Student: The target is the YbaB/EbfC family nucleoid-associated protein from Williamsia herbipolensis.

Target sequence: MDLDAIRRSAQQEVAERLAGLAETMAEATRLREQAMSSTASAASRDGMIEIWVNATGTVIRTDLDPDTFRDRRPDELAAEITEVAQAAASIVRGQVEATLAEIRALADPGDLMGKAAALPGFDSLTTAPTPSTDPPESDRRRFR

Starting binder sequence: SESPEERAFRSLARQLAGFFRLLGEVYPDDGDFRRFLRGLRRAAARERGIPEEDVTDEEIAEFFLRLLQA

Modelled complex:
């Protein structure tokens, strides 16, 4: 094997690593945008109350069928609205968490650390001094 | 005076810095990812001879990219 072939092979390995990293970053960005744009809705059992929420669980739309008021007392209506809003928020929370789990699966910390440990120069990270902490304050109180 | 290659590297570093921030949002503060970032910050600081608190997120990402290129 000649020196030029060794150099080309090493350059190809670097290019492949950078392309893989770029693809992972692009996918994670797409997933984050998906999570942040998530919405969900829930409806009451009779379908007359429907509430939409955004990714943070904030209500963005409430639909009340005109007949909603026919068979409900104000306290019953208020309770149902609260329940439907909470149900919608629970649904969107599940959607967002599932998306964040996909992001975590793309970038396993153990895998990142393993890839870094295989690189020249990373050894200095593993031989770095233990992070400094203040020495424990000794009991130096004196009788006075 | 920045070459196309230098511009691409800096763009990738900025993207990677954003990616590391995203991972910091989805992983616990006392977990493996935070230890990984602290290690990178310390190494980047040593390479430049500056305090760790002066290392920017982009500089951490640039240091990691140089490790991948080595």

All structures and binding effects here are computed predictions, not measurements.

Might glycine in place of the binder's Ala43 be expected to weaken binding?

Tutor: No, predicted binding is similar. Neither version of this helix 2 residue gives a reliable placement on the target, and the starting design stays.

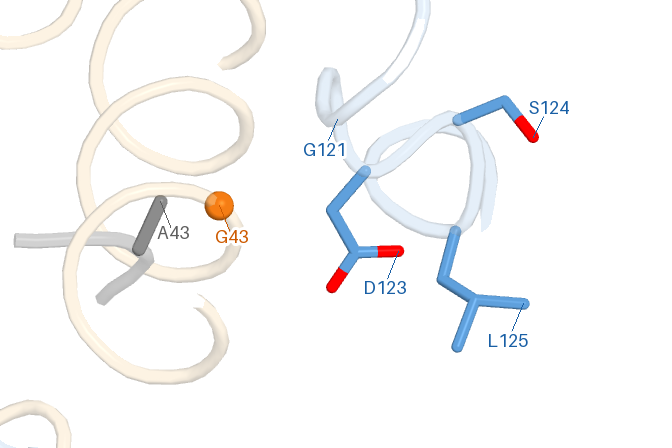
Glycine in place of Ala43 near target Ser124 and Leu125, with the old side chain gray, the new residue orange and target residues blue. Only one of the repeated predictions is pictured each time, with dashes for its possible hydrogen bonds; the text follows the consensus of the predictions, so the two can differ.

Student: Is it favorable to put aspartate in place of Phe19, glutamine in place of Tyr27 and tryptophan in place of Leu68?

Tutor: No, the prediction is unfavorable. The mutations lie in helix 1, a loop and helix 3 respectively, but without a trustworthy complex, contacts cannot explain the decline.

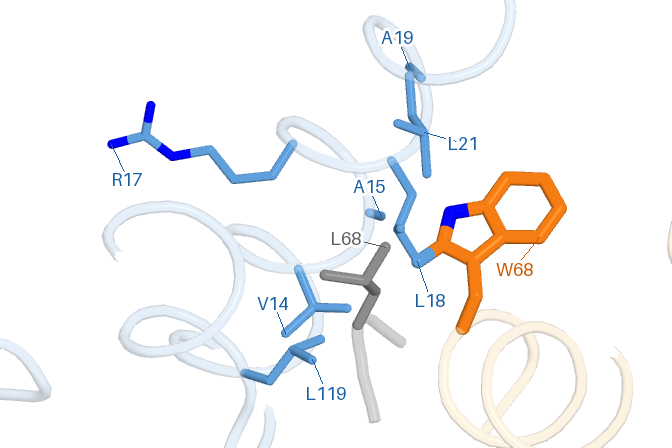
Tryptophan in place of Leu68, near target Val14, Arg17 and Leu18.

Student: Does tyrosine in place of Leu23 damage binding?

Tutor: It does, in the prediction. This puts an aromatic ring on helix 1, but the binder's placement is uncertain before and after.

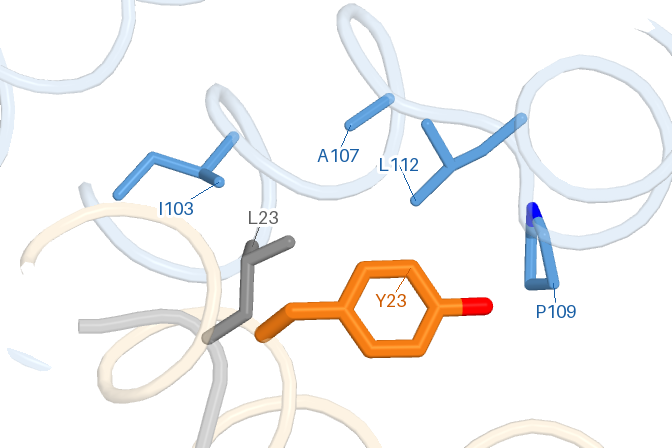
Tyrosine in place of Leu23, near target Ala107 and Pro109.

Student: How does binding shift, if at all, with methionine in place of Leu23?

Tutor: It is expected to shift downward. Methionine is hydrophobic like leucine and more flexible, but again there are no dependable contacts to interpret.

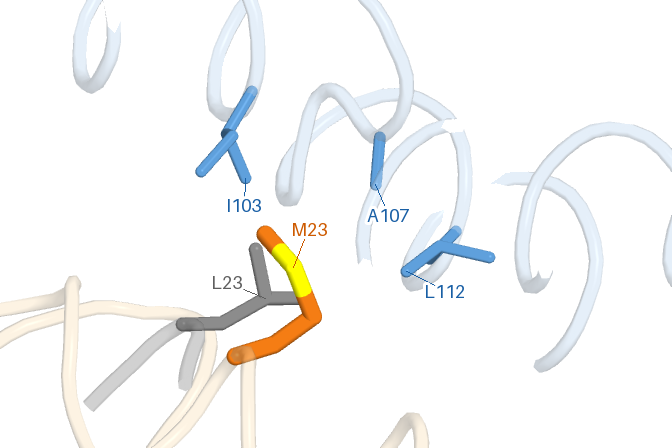
Methionine in place of Leu23, near target Ile103, Ala107 and Leu112.

Student: Good or bad for binding: valine in place of Leu16?

Tutor: Good, with a large predicted gain, making this the best design so far. The binder now takes a definite position, with Val16 on helix 1 against target Met25. The shorter hydrophobic side chain may let that helix settle onto the target.

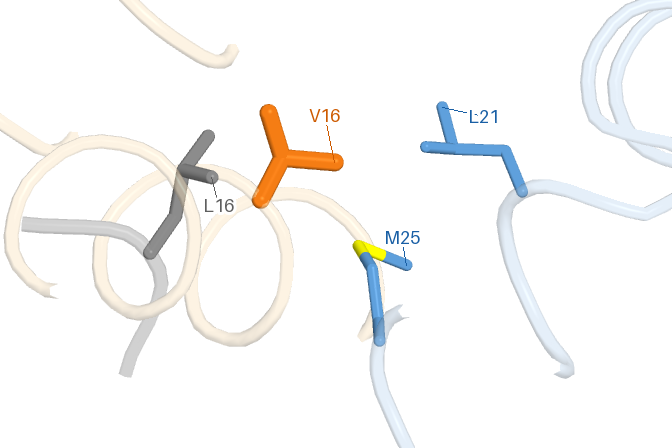
Valine in place of Leu16, near target Leu21 and Met25.

Student: What does tryptophan in place of Gln15 do to that design?

Tutor: It greatly weakens predicted binding. Gln15, on helix 1, only grazes target Met25, whereas tryptophan rests against it. The added contact does not explain the loss, though the bulky ring may be hard to accommodate.

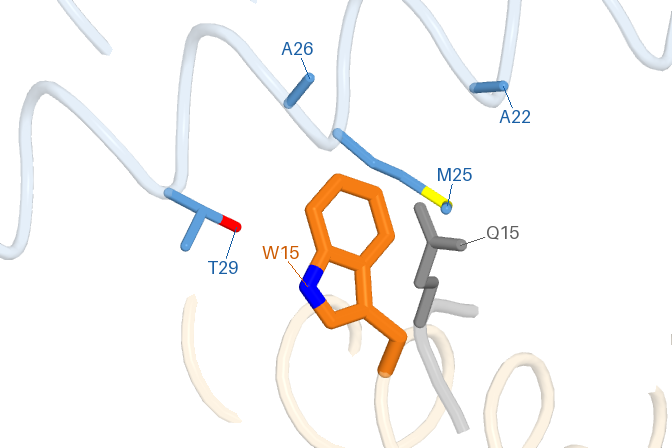
Tryptophan in place of Gln15, near target Met25 and Thr29.

Student: Might the candidate with histidine in place of Leu23 bind more poorly?

Tutor: Yes, far poorer binding is expected. Leu23 now lies against target Ala107 and Pro109, and with histidine the binder has no reliable placement. A polar ring probably suits that nonpolar patch badly.

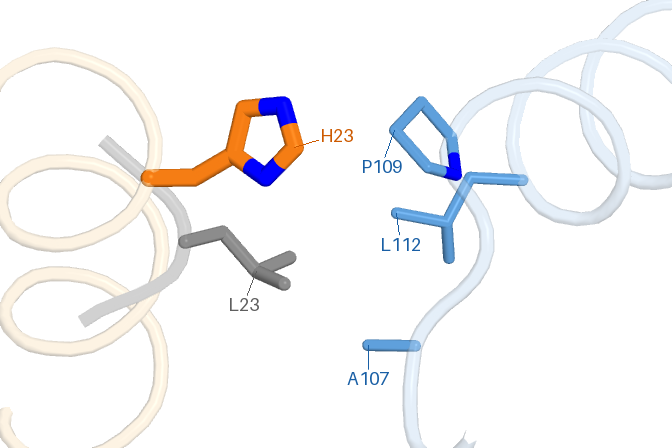
Histidine in place of Leu23, near target Ala107 and Pro109.

Student: With Val16 present, is glycine in place of Ala43 favorable?

Tutor: It is predicted to be neutral, so alanine stays. Alanine touches target Thr126, while glycine just brushes target Leu125. Binder Arg46 loses its hydrogen bond to that leucine's backbone, and binder Phe64 leaves target Leu112, apparently at little cost.

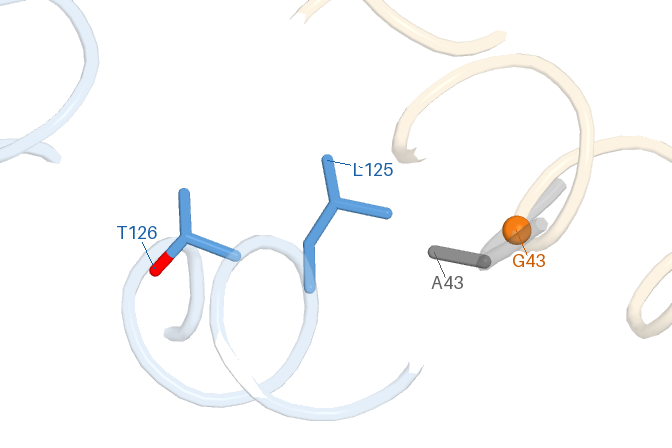
Glycine in place of Ala43, near target Leu125 and Thr126.

Student: Does arginine in place of Gly39 damage binding?

Tutor: It doesn't; predicted binding improves, and Arg39 joins Val16 in the best design so far. Glycine, on helix 2, scarcely reaches target Thr126, but arginine lies against target Thr127, and binder Gln15 gains contact with target Met25. Longer reach may help, as may arginine's greater tendency to form a helix.

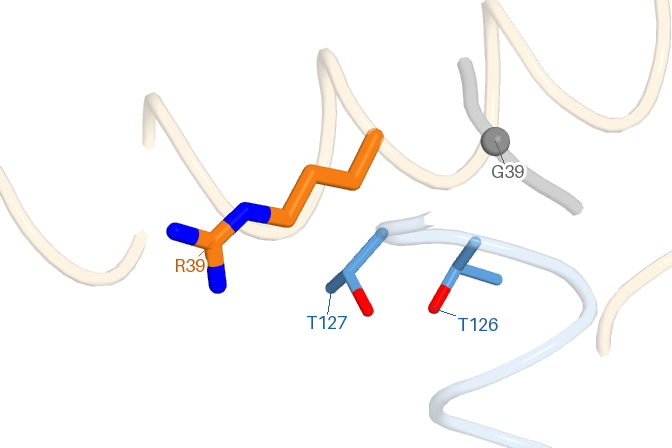
Arginine in place of Gly39, near target Thr126 and Thr127.

Student: How does binding shift with leucine in place of Val16, serine in place of Arg39 and valine in place of Ile50?

Tutor: Sharply downward, in the prediction. Leu16 touches target Leu21 as well as Met25, Ser39 loses the contact with target Thr127, and loop position 50 has no lasting contact either way. The binder moves, gaining some contacts but separating its Phe19, Phe20 and Val26 from target Leu21, Leu112 and Ile103 respectively. Leucine may be displacing helix 1, though this candidate does not isolate it.

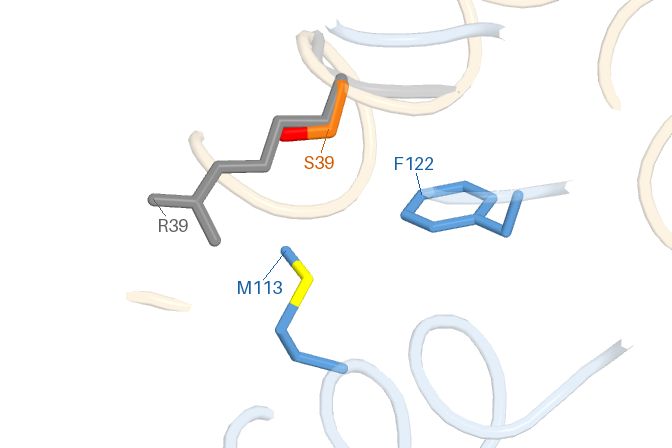
Serine in place of Arg39, near target Met113 and Phe122, with the old binder laid onto the new pose.

Student: Good or bad: tyrosine in place of Phe64?

Tutor: Neither, by prediction, so phenylalanine stays. Both rings sit against target Leu112 from helix 3, and tyrosine adds a hydrogen bond to its backbone. Other contacts around target Leu112 and Met113 are traded, perhaps cancelling out.

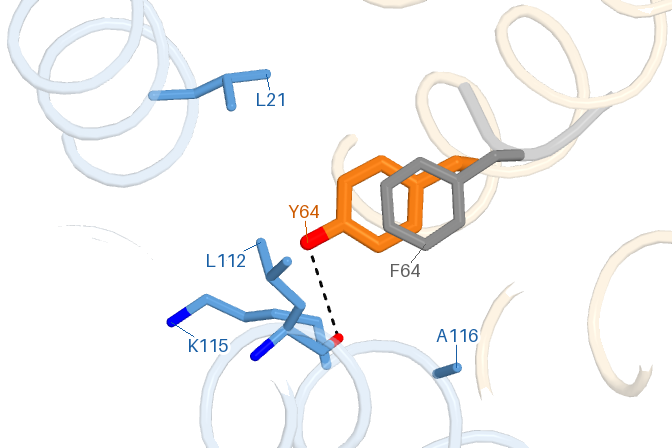
Tyrosine in place of Phe64, near target Leu112 and Ala116.

Student: What do leucine in place of Gly24, glutamine in place of Phe63 and isoleucine in place of Leu67 do together?

Tutor: They strengthen predicted binding, and all three enter the best design so far. On helix 3, Leu67 meets target Phe122, whereas Ile67 also reaches target Ala116, Leu119, Gly121 and Leu125. Gln63 gives up phenylalanine's contact with target Thr126, and position 24 on helix 1 has no steady contact either way. Binder Arg46 and Leu68 lose links to target Leu125 and Leu119 respectively. Isoleucine's broader hydrophobic fit could explain the gain, but so could a steadier helix 1 without glycine.

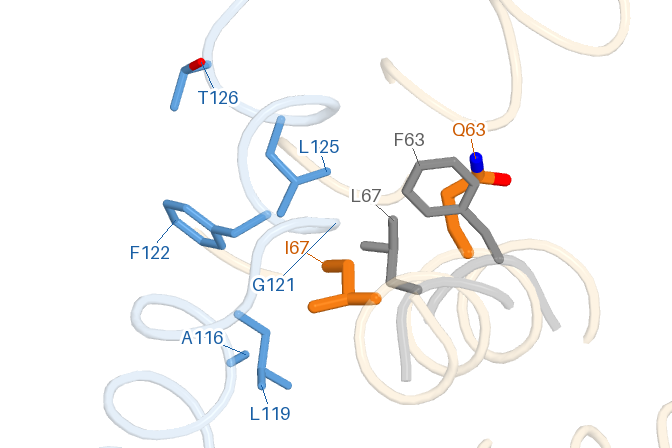
Isoleucine in place of Leu67 and glutamine in place of Phe63, near target Leu119, Phe122, Leu125 and Thr126.

Student: Might binding be poorer with methionine in place of Phe19, glutamate in place of Val26 and isoleucine in place of Arg46?

Tutor: Yes, it is expected to be far poorer, with no dependable complex. Phe19 spans target Leu21, Thr24, Met25, Ala28 and Ala107. Val26, also on helix 1, meets target Ile103 and Arg104, while Arg46 on helix 2 only skims the target. Losing the broad ring or putting a charge beside target Ile103 could each be costly.

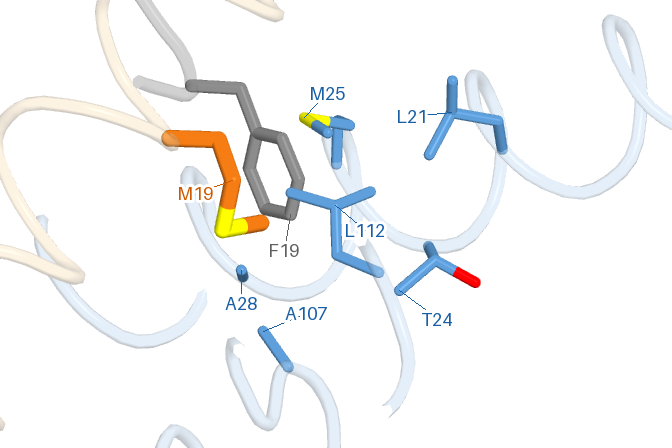
Methionine in place of Phe19, near target Leu21, Met25 and Ala28.

Student: Is glutamate in place of Asp30 favorable?

Tutor: No, it is predicted to be strongly unfavorable. This loop residue goes from grazing target Pro109 to pressing on it. The binder shifts, its Gln15 leaving target Met25 and its Gln69 leaving target Leu18. Since the charge is unchanged, the extra length may be responsible.

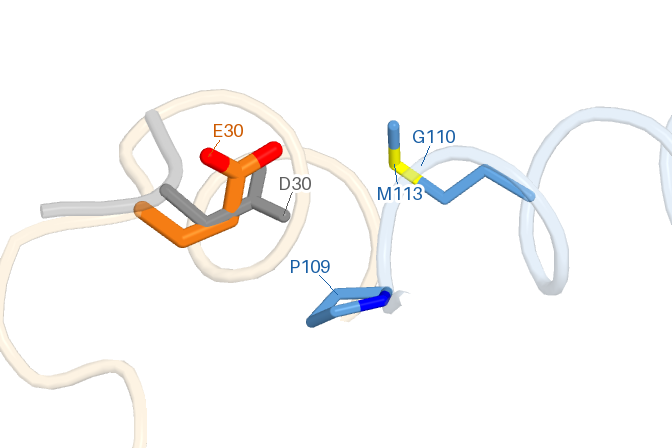
Glutamate in place of Asp30, near target Pro109 and Met113.

Student: Is binding damaged by leucine in place of Val16, valine in place of Tyr27 and arginine in place of Phe36?

Tutor: It is; modelled binding suffers badly, and the binder moves. Val27 keeps contact with target Pro109 but lacks tyrosine's hydrogen bonds to the backbone of target Arg104 and Ala107. On helix 2, Phe36 covers target Met113, Phe122 and Leu125, while arginine keeps only Met113, plausibly because charge suits that oily patch poorly. Leu16 again adds target Leu21 to its Met25 contact. Any of these mutations could contribute.

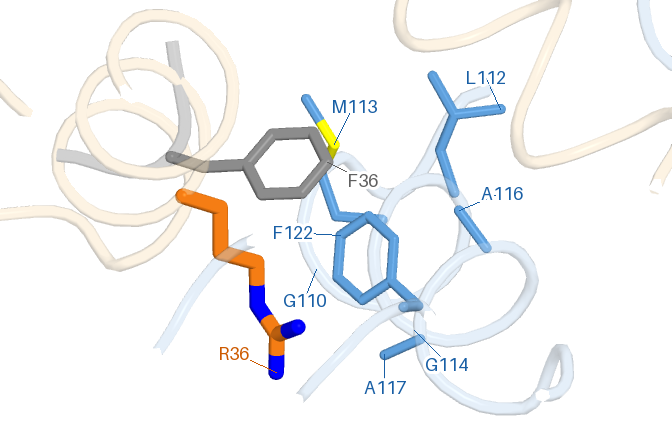
Arginine in place of Phe36, near target Met113 and Phe122.

Student: How does binding shift with arginine in place of Phe19, tryptophan in place of Tyr27 and isoleucine in place of Ala43?

Tutor: Predicted binding drops steeply, and the placement becomes uncertain. Arginine brings charge to Phe19's largely nonpolar site, tryptophan lacks Tyr27's hydroxyl, and isoleucine adds bulk where Ala43 brushes target Leu125. Their effects cannot be separated.

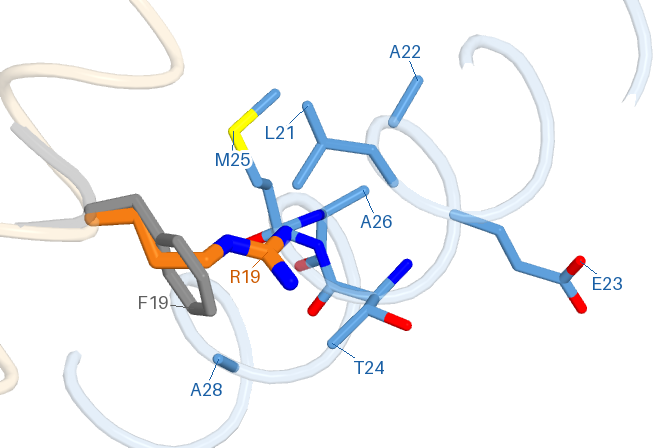
Arginine in place of Phe19, near target Leu21 and Met25, with the candidate laid onto the earlier design's pose.

Student: Good or bad: lysine in place of Leu23, aspartate in place of Arg39 and glutamate in place of Ala70?

Tutor: Bad, with a large predicted loss and no reliable complex. Leu23 rests on target Ala107 and Pro109, whereas Arg39 now only skims target Phe122, Leu125 and Thr126, and terminal Ala70 lightly touches the target around Arg17 and Pro120. Burying lysine's charge is a plausible cause, though the other mutations may matter.

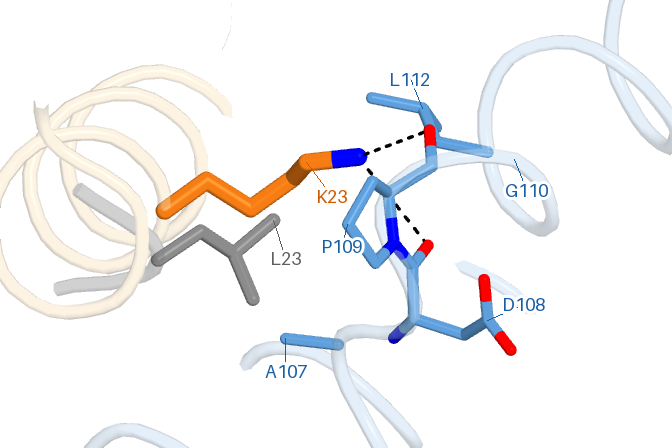
Lysine in place of Leu23, near target Ala107 and Pro109.

Student: Which design is best overall?

Tutor: The one carrying Val16, Leu24, Arg39, Gln63 and Ile67. It is predicted to bind far better than the start, with a confidently modelled interface.

Its sequence is: SESPEERAFRSLARQVAGFFRLLLEVYPDDGDFRRFLRRLRRAAARERGIPEEDVTDEEIAEQFLRILQA

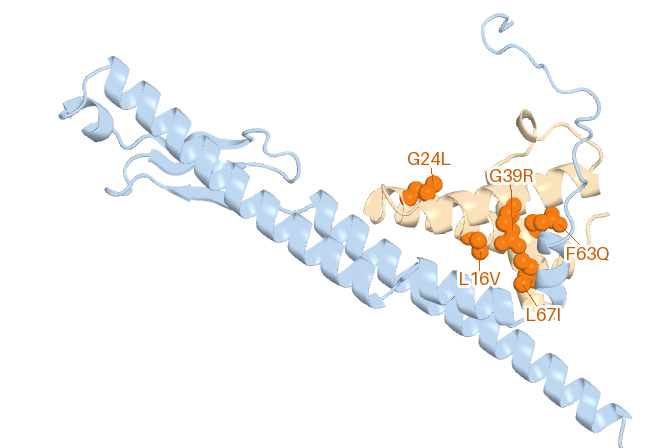
The whole final complex, with the target pale blue, the binder pale orange and side chains that differ from the start as orange spheres.

Student: What does this target want from a binder?

Tutor: The predictions favor closely fitted hydrophobic side chains. On binder helix 1, that means a small valine at 16 against target Met25, the clearest single gain, with Phe19 across the same target helix, Leu23 on target Ala107 and Pro109, and Val26 on target Ile103. Binder Phe36 and Ile67 cover the patch around target Phe122 and Leu125, while binder Phe20 and Phe64 meet target Leu112.

Among the binder's polar residues, Tyr27 hydrogen-bonds to the target backbone, Glu25 forms a salt bridge with target Arg32, and arginine is favored over glycine at 39. Support for positions 19, 26, 27, 36 and 67 comes from contacts and combined mutations, and for 20 and 25 from contacts alone.

The predictions argue against charged or polar replacements at the nonpolar binder positions 19, 23, 26 and 36, and against the larger side chains tried at 15, 16 and 30, even when they add local contact.